# Fitting an antibody to an acidic and hydrophobic site on a DUF2949 protein

A surface that mixes carboxylates with hydrophobic side chains makes two demands of an antibody. The acids need polar partners to replace the water they lose on binding, while the nonpolar groups need a closely fitting cover. The target here, a DUF2949 domain-containing protein from Cyanobacteriota, presented such a surface, mostly on helices. All structures and outcomes below were computed, and none was measured in an assay.

Target sequence: MSTRTKESKFINFLHTEIELTNADIAVALRHKKFDDAPLPMLLWQYGLVNLQQLEQILDWLDEQP

Starting antibody Fv: VH: QVQLVQSGAEVKKPGSSVKVSCKASGGTLSRYAVSWVRQAPGQGLEWMGWIIPTYGIANYAQKFQGRVIITADESSNTAYMELNSLKSEDTAVYYCAKKQRRSEDGGYSSGSAGFAIWGQGTMVTVSS VL: DIVLTQTPLSLPVSLGDQASISCRSSQSLVDKKGNPGLHWYLQKPGQSPKLLIYKVSNRASGVPDRFSGSGSGTDFTLKISRVEAEDLGVYFCSQMIYGTPRTFGAGTKLELK

Computed backbone of the complex, before any changes:
Amino acid sequence: MSTRTKESKFINFLHTEIELTNADIAVALRHKKFDDAPLPMLLWQYGLVNLQQLEQILDWLDEQP
Amino acid sequence: QVQLVQSGAEVKKPGSSVKVSCKASGGTLSRYAVSWVRQAPGQGLEWMGWIIPTYGIANYAQKFQGRVIITADESSNTAYMELNSLKSEDTAVYYCAKKQRRSEDGGYSSGSAGFAIWGQGTMVTVSS
Amino acid sequence: DIVLTQTPLSLPVSLGDQASISCRSSQSLVDKKGNPGLHWYLQKPGQSPKLLIYKVSNRASGVPDRFSGSGSGTDFTLKISRVEAEDLGVYFCSQMIYGTPRTFGAGTKLELK
């Protein structure tokens, strides 16, 4: 799976299954530009996800090809 | 294949503390949760908490809140569980355990959802 | 916390018998995506638990097909079609529902009559 396809699939998962808004995702992506932390850490650090959602994200990432 | 190797057995007095290590080999602990589970002699399994090593995020079972500290050191690829104010009821085998990642299984289409990888266990005996 | 109740606690068998172990949960173990969080382990004396079945019905790597898992909601079953000597030990069910403390059943000892 290409890098572009993986990113698109992950963003869609965040939107549809974790139910983040486009604004929420944009906050994390802007900080990703200036911070080398992984996107799930940024989502957690900025309070955009709770522990249940973080567990779901990490498992989803582990399940991807 | 990823293996978890734990520190050796310990004999402790009541009121003291113990710190058990869990070193990964054949892979890294990374962003995947490492859980600690204990088993008193002749009894069942009891989950104590977990840590996500990359993020340093730990979560504890209510029973152990205030007495347990779970940490990780990415540079040594090791997770730790420290249990304070030991009582005789804390005599148990302590295990670290984790899910098997898709990448760790050499090409399985998905990883396990349960604890597929366990340390060998560390016997902690609390006696006067 | 989610309570898992196993029955029976002791299951005497003869080799070649069918065996059935029940796990009942205090709440539904299916998340919003329909993913069940119920798993089964076998522990032999002096050994760490070994994952047998994950997500109700999926056999872990290397687990023989004589082991099968089933169930939904709050009621789950592990079956062994023909018990072999290597199957003797204590069986645990476990749940790993997101955002909850992980819990285990008390165990079922599969032993020879």

Numbering runs sequentially along each chain. Antibody residues are marked HC (heavy chain) or LC (light chain), and unmarked residues belong to the target.

At the start, CDR-H2 covered the hydrophobic patch of Met41, Trp44, Leu51 and Leu58. The acids Glu55, Asp59, Asp62 and Glu63 were met mainly by CDR-H3 and the light chain. Each variant was made from the best design so far and compared with it.

## HC isoleucine 57 to alanine

This CDR-H2 mutation came out ahead in the prediction and was kept. HC Ile57 had rested on Trp44, whereas alanine touched both Trp44 and Leu51. Nearby, HC Ile52 reached Leu51, and HC Tyr55 gained Trp44 and Leu54. Removing a branched side chain probably let the loop settle closer to the patch.

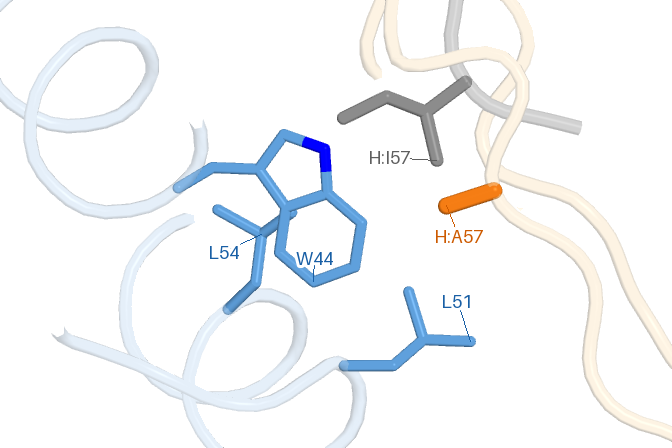
HC isoleucine 57 to alanine beside Trp44, Leu51 and Leu54, with the old side chain gray, the new one orange and target residues blue. These views use one predicted model apiece and draw its polar contacts as dashes; the discussion ignores those that don't recur across predictions.

## HC arginine 101 to serine and LC arginine 102 to tyrosine

The prediction put this pair ahead, and both mutations were carried forward. In CDR-H3, HC Arg101 had formed a salt bridge with Asp59 and lain against Asp62, while serine only grazed Asp62. In CDR-L3, LC Tyr102 replaced a salt bridge to Glu55 with a hydrogen bond. HC Tyr55 gained a backbone hydrogen bond with Trp44, and HC Ile52 and HC Ala57 left Leu51.

The contacts do not clearly explain the gain, but even this acidic surface evidently did not need every arginine.

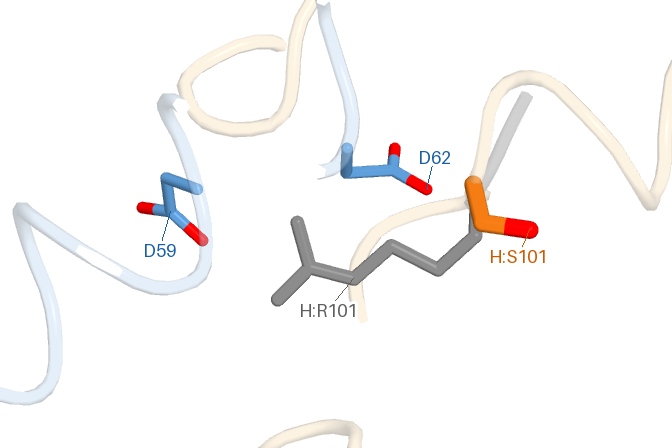
HC arginine 101 to serine, with Asp59 and Asp62.

## HC arginine 31 to asparagine and HC tyrosine 32 to arginine

These CDR-H1 mutations also came out ahead in the prediction and were retained. HC position 31 only brushed Leu58, before and after. HC Tyr32 had by now made little contact with Asp62, but arginine lay against it and formed salt bridges to both Asp59 and Asp62. Hydrogen bonds from HC Tyr55 to Trp44 and from LC Lys32 to Glu17 were lost.

A guanidinium group can span acids one helical turn apart, which plausibly explains the gain, although neither mutation was tried alone.

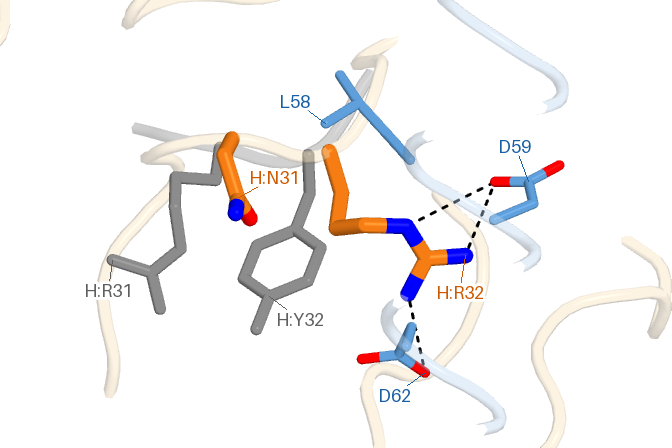
HC arginine 31 to asparagine and HC tyrosine 32 to arginine, with Leu58, Asp59 and Asp62.

## HC threonine 54 to valine and HC tyrosine 55 to tryptophan

This CDR-H2 variant fell far behind in the prediction and was discarded. HC Tyr55 had nestled among Pro40, Met41, Trp44, Leu54 and Leu58, hydrogen-bonding to the Met41 backbone. Tryptophan lost that bond and the Trp44 contact, while valine lost threonine's faint touch on Met41. The larger ring may have fitted the patch poorly.

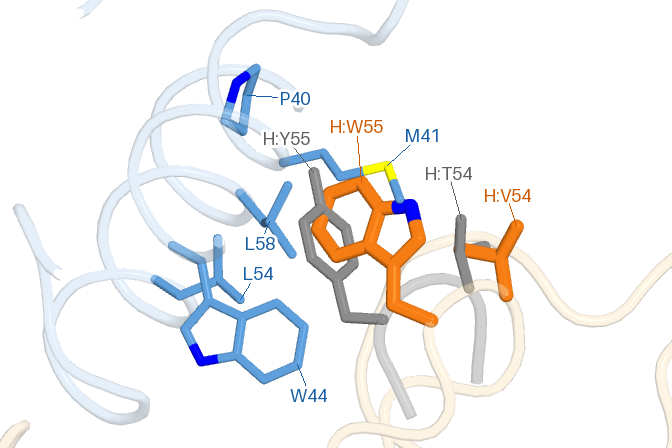
HC threonine 54 to valine and HC tyrosine 55 to tryptophan, with Pro40, Met41, Trp44, Leu54 and Leu58.

## HC asparagine 31 to tyrosine and HC tyrosine 55 to tryptophan

Again the variant came out far behind in the prediction and was dropped. HC Tyr31 found Pro38, but tryptophan kept only Met41 and Trp44. Despite some gains elsewhere, HC Trp50 came off Glu55 and HC Ile52 off Leu58. The repeated loss cast suspicion on the shared tryptophan.

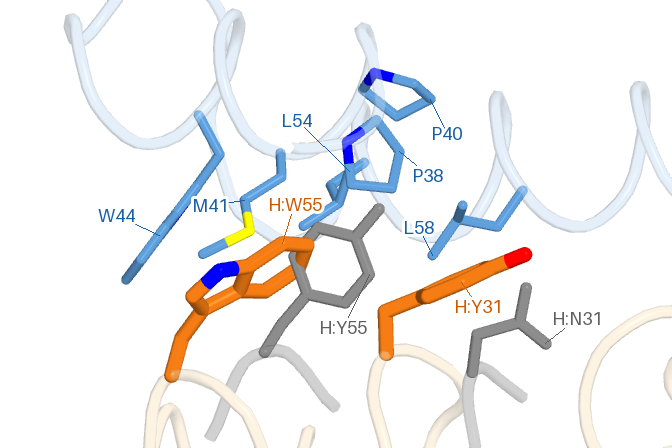
HC asparagine 31 to tyrosine and HC tyrosine 55 to tryptophan, with Pro38, Met41, Trp44 and Leu58.

## HC threonine 54 to serine and HC serine 112 to glycine

These smaller residues came out ahead in the prediction and joined the best design so far. HC position 54 still only skimmed Met41, and the faint contact of HC position 112, in CDR-H3, moved from Glu63 to Asp59. Such marginal contacts do not explain the result, though glycine may have eased the loop's conformation.

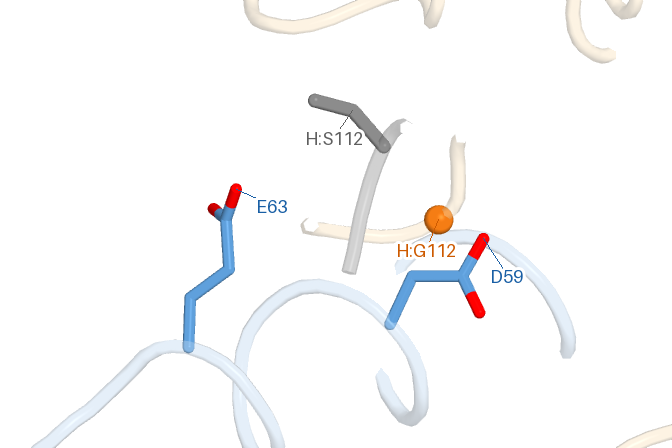
HC serine 112 to glycine, with Asp59 and Glu63.

## HC alanine 58 to isoleucine and LC tyrosine 98 to leucine

The prediction placed this variant behind, so it was set aside. HC position 58, in CDR-H2, stayed at the fringe of Leu51. In CDR-L3, LC Tyr98 had lain across Glu55, Gln56 and Asp59, hydrogen-bonding to Asp59. Leucine, which has no hydroxyl, kept Glu55 and Gln56 but lost Asp59. Hydrogen bonds from HC Arg102 and HC Ser109 to Asp62 also disappeared.

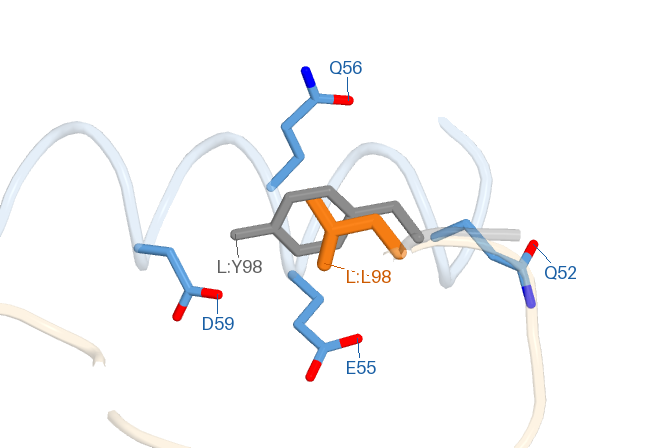
LC tyrosine 98 to leucine, with Gln52, Glu55, Gln56 and Asp59.

## HC tyrosine 55 to leucine and HC serine 109 to threonine

This combination landed far behind in the prediction and was not kept. Leucine reached only Met41 and Trp44, suggesting that hydrophobicity could not replace the ring's shape. In CDR-H3, HC Ser109 had hydrogen-bonded to Asp62, whereas threonine made no lasting contact. Neighboring contacts shifted too, with HC Arg32 gaining a salt bridge to Glu55 and HC Ile52 losing Leu58.

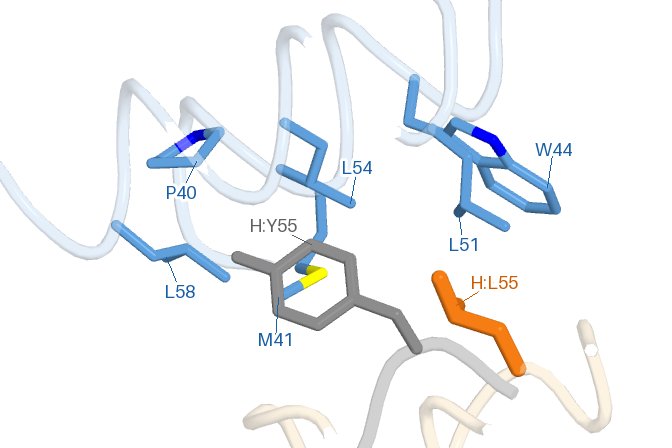
HC tyrosine 55 to leucine, with Pro40, Met41, Trp44, Leu54 and Leu58.

## HC serine 54 to alanine and HC arginine 102 to threonine

The variant came out about level in the prediction and was not adopted. Alanine grazed Met41 as serine had. In CDR-H3, threonine preserved the backbone hydrogen bond that HC Arg102 had made to Asp62, which probably explains why the charged side chain was dispensable.

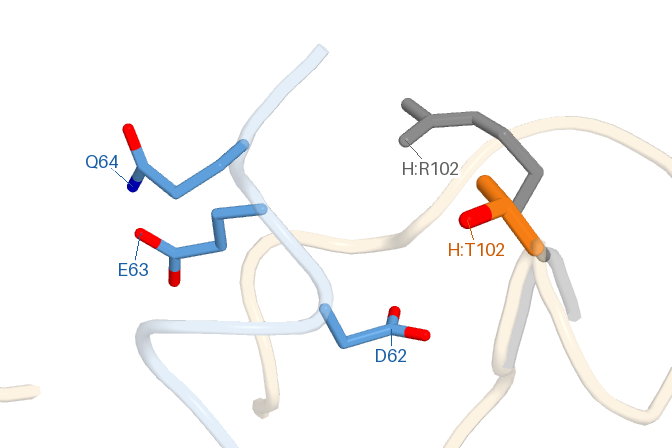
HC arginine 102 to threonine, with Asp62, Glu63 and Gln64.

## HC asparagine 31 to phenylalanine and LC tyrosine 102 to phenylalanine

With these phenylalanines the design came out behind in the prediction, and both were dropped. HC Phe31 made no more of Leu58 than asparagine had. LC Phe102 lost the hydrogen bond to Glu55 and scarcely reached it. The missing hydroxyl was a plausible cause, though the pairing left this unproven.

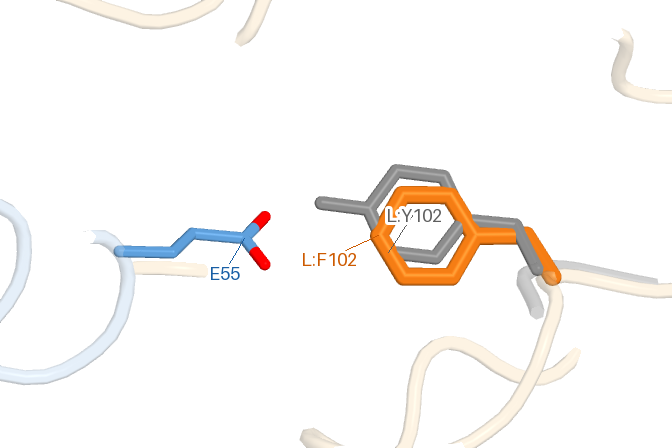
LC tyrosine 102 to phenylalanine, with Glu55.

## HC serine 109 to asparagine and LC tyrosine 98 to asparagine

The prediction left this variant far behind, and it was discarded. HC Asn109 lost serine's bond to Asp62. LC Asn98 touched Gln52 and Gln56 and hydrogen-bonded to Glu55 and the Gln52 backbone, but no longer reached Asp59. The new bonds apparently did not make up for the lost contacts.

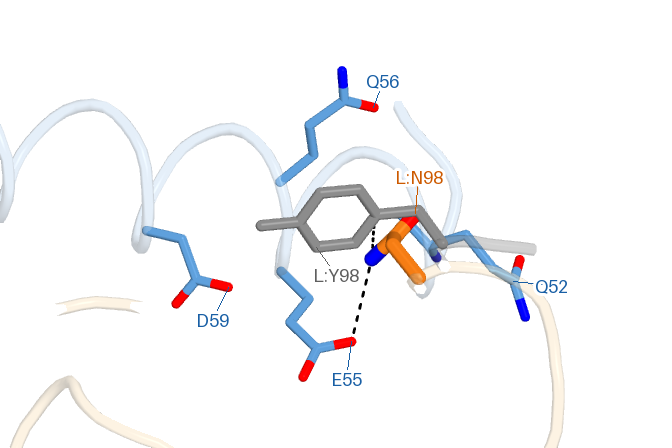
LC tyrosine 98 to asparagine, with Gln52, Glu55, Gln56 and Asp59.

## HC glutamine 100 to glycine and HC alanine 113 to serine

These CDR-H3 mutations finished roughly even in the prediction and were not kept. HC position 100 remained marginal to Asp62, and HC position 113 had no steady contact either way. HC Ser109 lost its hydrogen bond to Asp62, so that bond alone was probably not decisive.

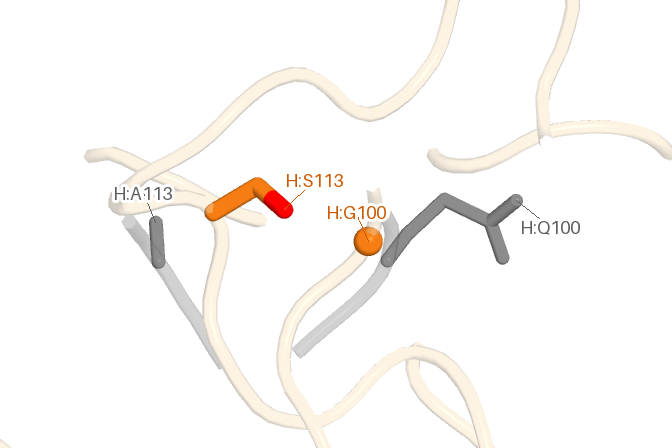
HC glutamine 100 to glycine and HC alanine 113 to serine, with no target residue close enough to draw.

## HC isoleucine 52 to methionine and HC tyrosine 55 to glutamate

This CDR-H2 pair came out far behind in the prediction and was dropped. HC Ile52 had covered Leu54 and Leu58 alongside HC Tyr55, but the variant could not be placed reliably on the target. Burying a carboxylate in a hydrophobic patch beside acidic residues would be expected to be costly.

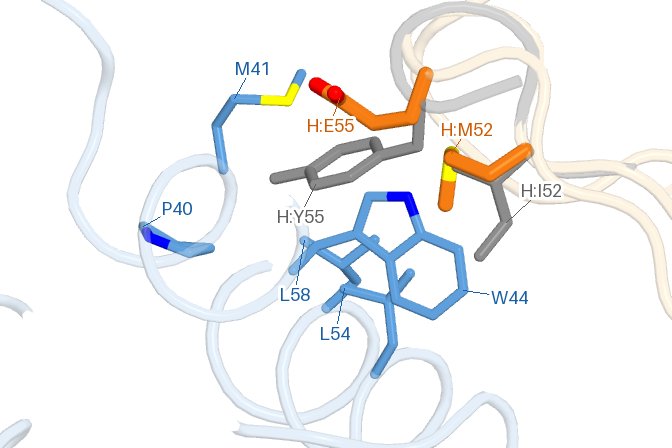
HC isoleucine 52 to methionine and HC tyrosine 55 to glutamate, overlaid on the earlier design's pose, with Met41, Trp44, Leu54 and Leu58.

## HC arginine 32 to asparagine and LC tyrosine 98 to phenylalanine

The variant trailed far behind in the prediction and was set aside. HC Asn32 lost the salt bridges to Asp59 and Asp62, while LC Phe98 stayed on Glu55 and Gln56 without bonding to Asp59. That aspartate thus lost polar partners from both chains, a likely reason for the large drop.

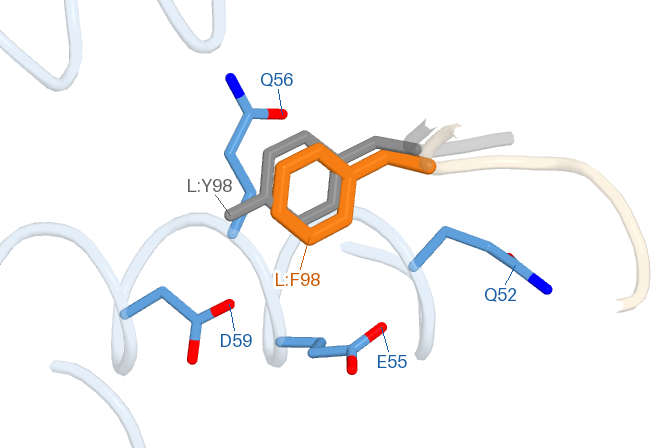
LC tyrosine 98 to phenylalanine, with Gln52, Glu55, Gln56 and Asp59.

## HC tyrosine 55 to leucine and LC tyrosine 98 to serine

Replacing both tyrosines put the design far behind in the prediction, and neither mutation was kept. No trustworthy binding pose emerged, perhaps because the hydrophobic patch and the acidic stretch had each lost an anchoring ring.

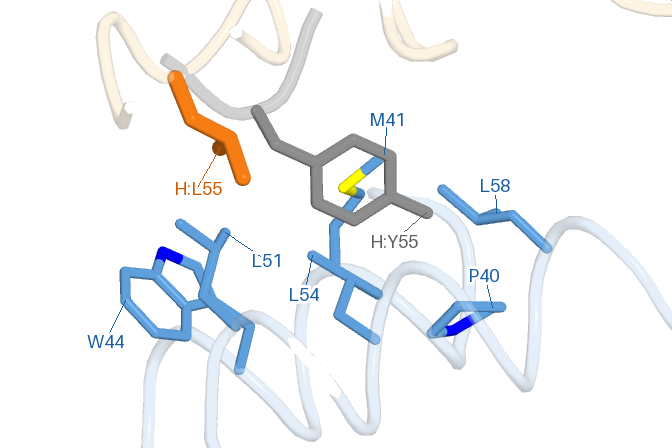
HC tyrosine 55 to leucine, with Pro40, Met41, Trp44, Leu54 and Leu58.

## LC tyrosine 98 to arginine

This single mutation came out far behind in the prediction and was discarded. Arginine still lay on Glu55 and Gln56, and it exchanged the hydrogen bond to Asp59 for a salt bridge. Charge complementarity was therefore not enough. The position seemed to favor tyrosine's rigid ring together with its hydroxyl.

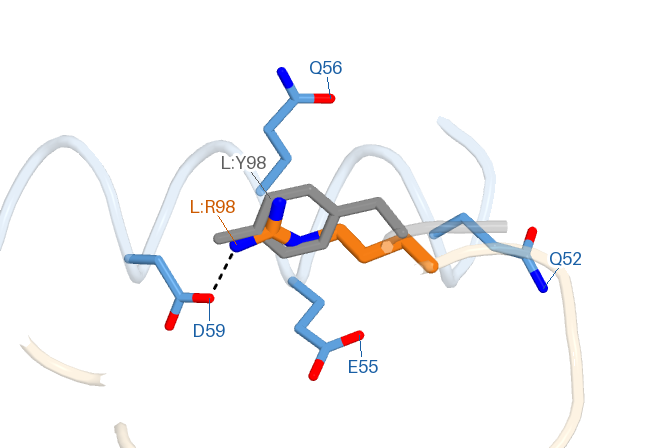
LC tyrosine 98 to arginine, with Gln52, Glu55, Gln56 and Asp59.

## LC glycine 99 to alanine

One added methyl group in CDR-L3 sent the variant far behind in the prediction, so glycine stayed. Its faint contact with Gln52 vanished, HC Ser109 lost its bond to Asp62, and HC Arg32 gained Leu58. These shifts hardly explain so large a loss. Glycine may have allowed a backbone shape that positioned LC Tyr98.

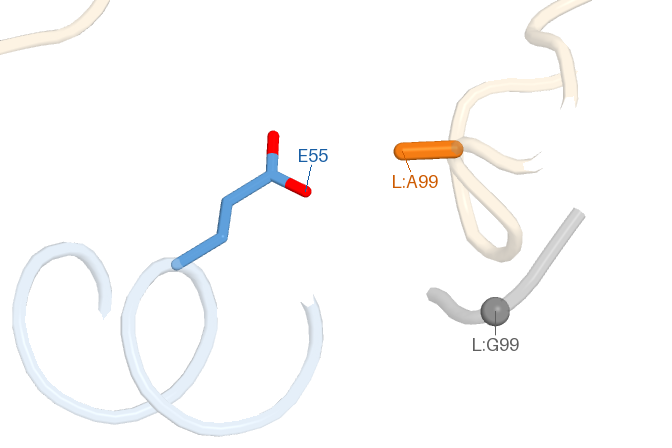
LC glycine 99 to alanine, with Glu55 and the old antibody overlaid on the new pose.

## The resulting design

The best design overall was the one completed by HC Ser54 and HC Gly112. It also carried HC Asn31, HC Arg32, HC Ala57, HC Ser101 and LC Tyr102. It came out far ahead of the start in the prediction, with a confidently modelled interface.

Final sequence: VH: QVQLVQSGAEVKKPGSSVKVSCKASGGTLSNRAVSWVRQAPGQGLEWMGWIIPSYGAANYAQKFQGRVIITADESSNTAYMELNSLKSEDTAVYYCAKKQSRSEDGGYSSGGAGFAIWGQGTMVTVSS VL: DIVLTQTPLSLPVSLGDQASISCRSSQSLVDKKGNPGLHWYLQKPGQSPKLLIYKVSNRASGVPDRFSGSGSGTDFTLKISRVEAEDLGVYFCSQMIYGTPYTFGAGTKLELK

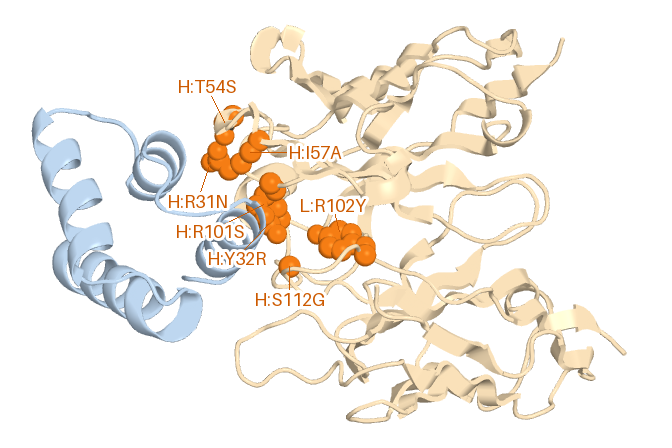
The whole final complex, with the target pale blue, the antibody pale orange and side chains that differ from the start as orange spheres.

## What the predictions favor at this site

On the hydrophobic patch, the predictions favor tyrosine at HC position 55 and a small residue at HC position 57, supported by HC Trp50 and HC Ile52. Every variant that replaced HC Tyr55 fell far behind, though each also carried another mutation.

Along the acids, they favor HC Arg32 spanning Asp59 and Asp62, LC Tyr98 bonding to Asp59 with LC Gly99 beside it, and a hydrogen-bond donor such as LC Tyr102 facing Glu55. HC Lys99 and LC Lys55 supplied further salt bridges, and HC Ser101 and HC Ser109 bonded to Asp62 in the final model.

They argue against replacing the anchoring tyrosines, enlarging LC Gly99, or adding positive charge simply because the target is acidic. Shape and placement appeared to matter more than net charge.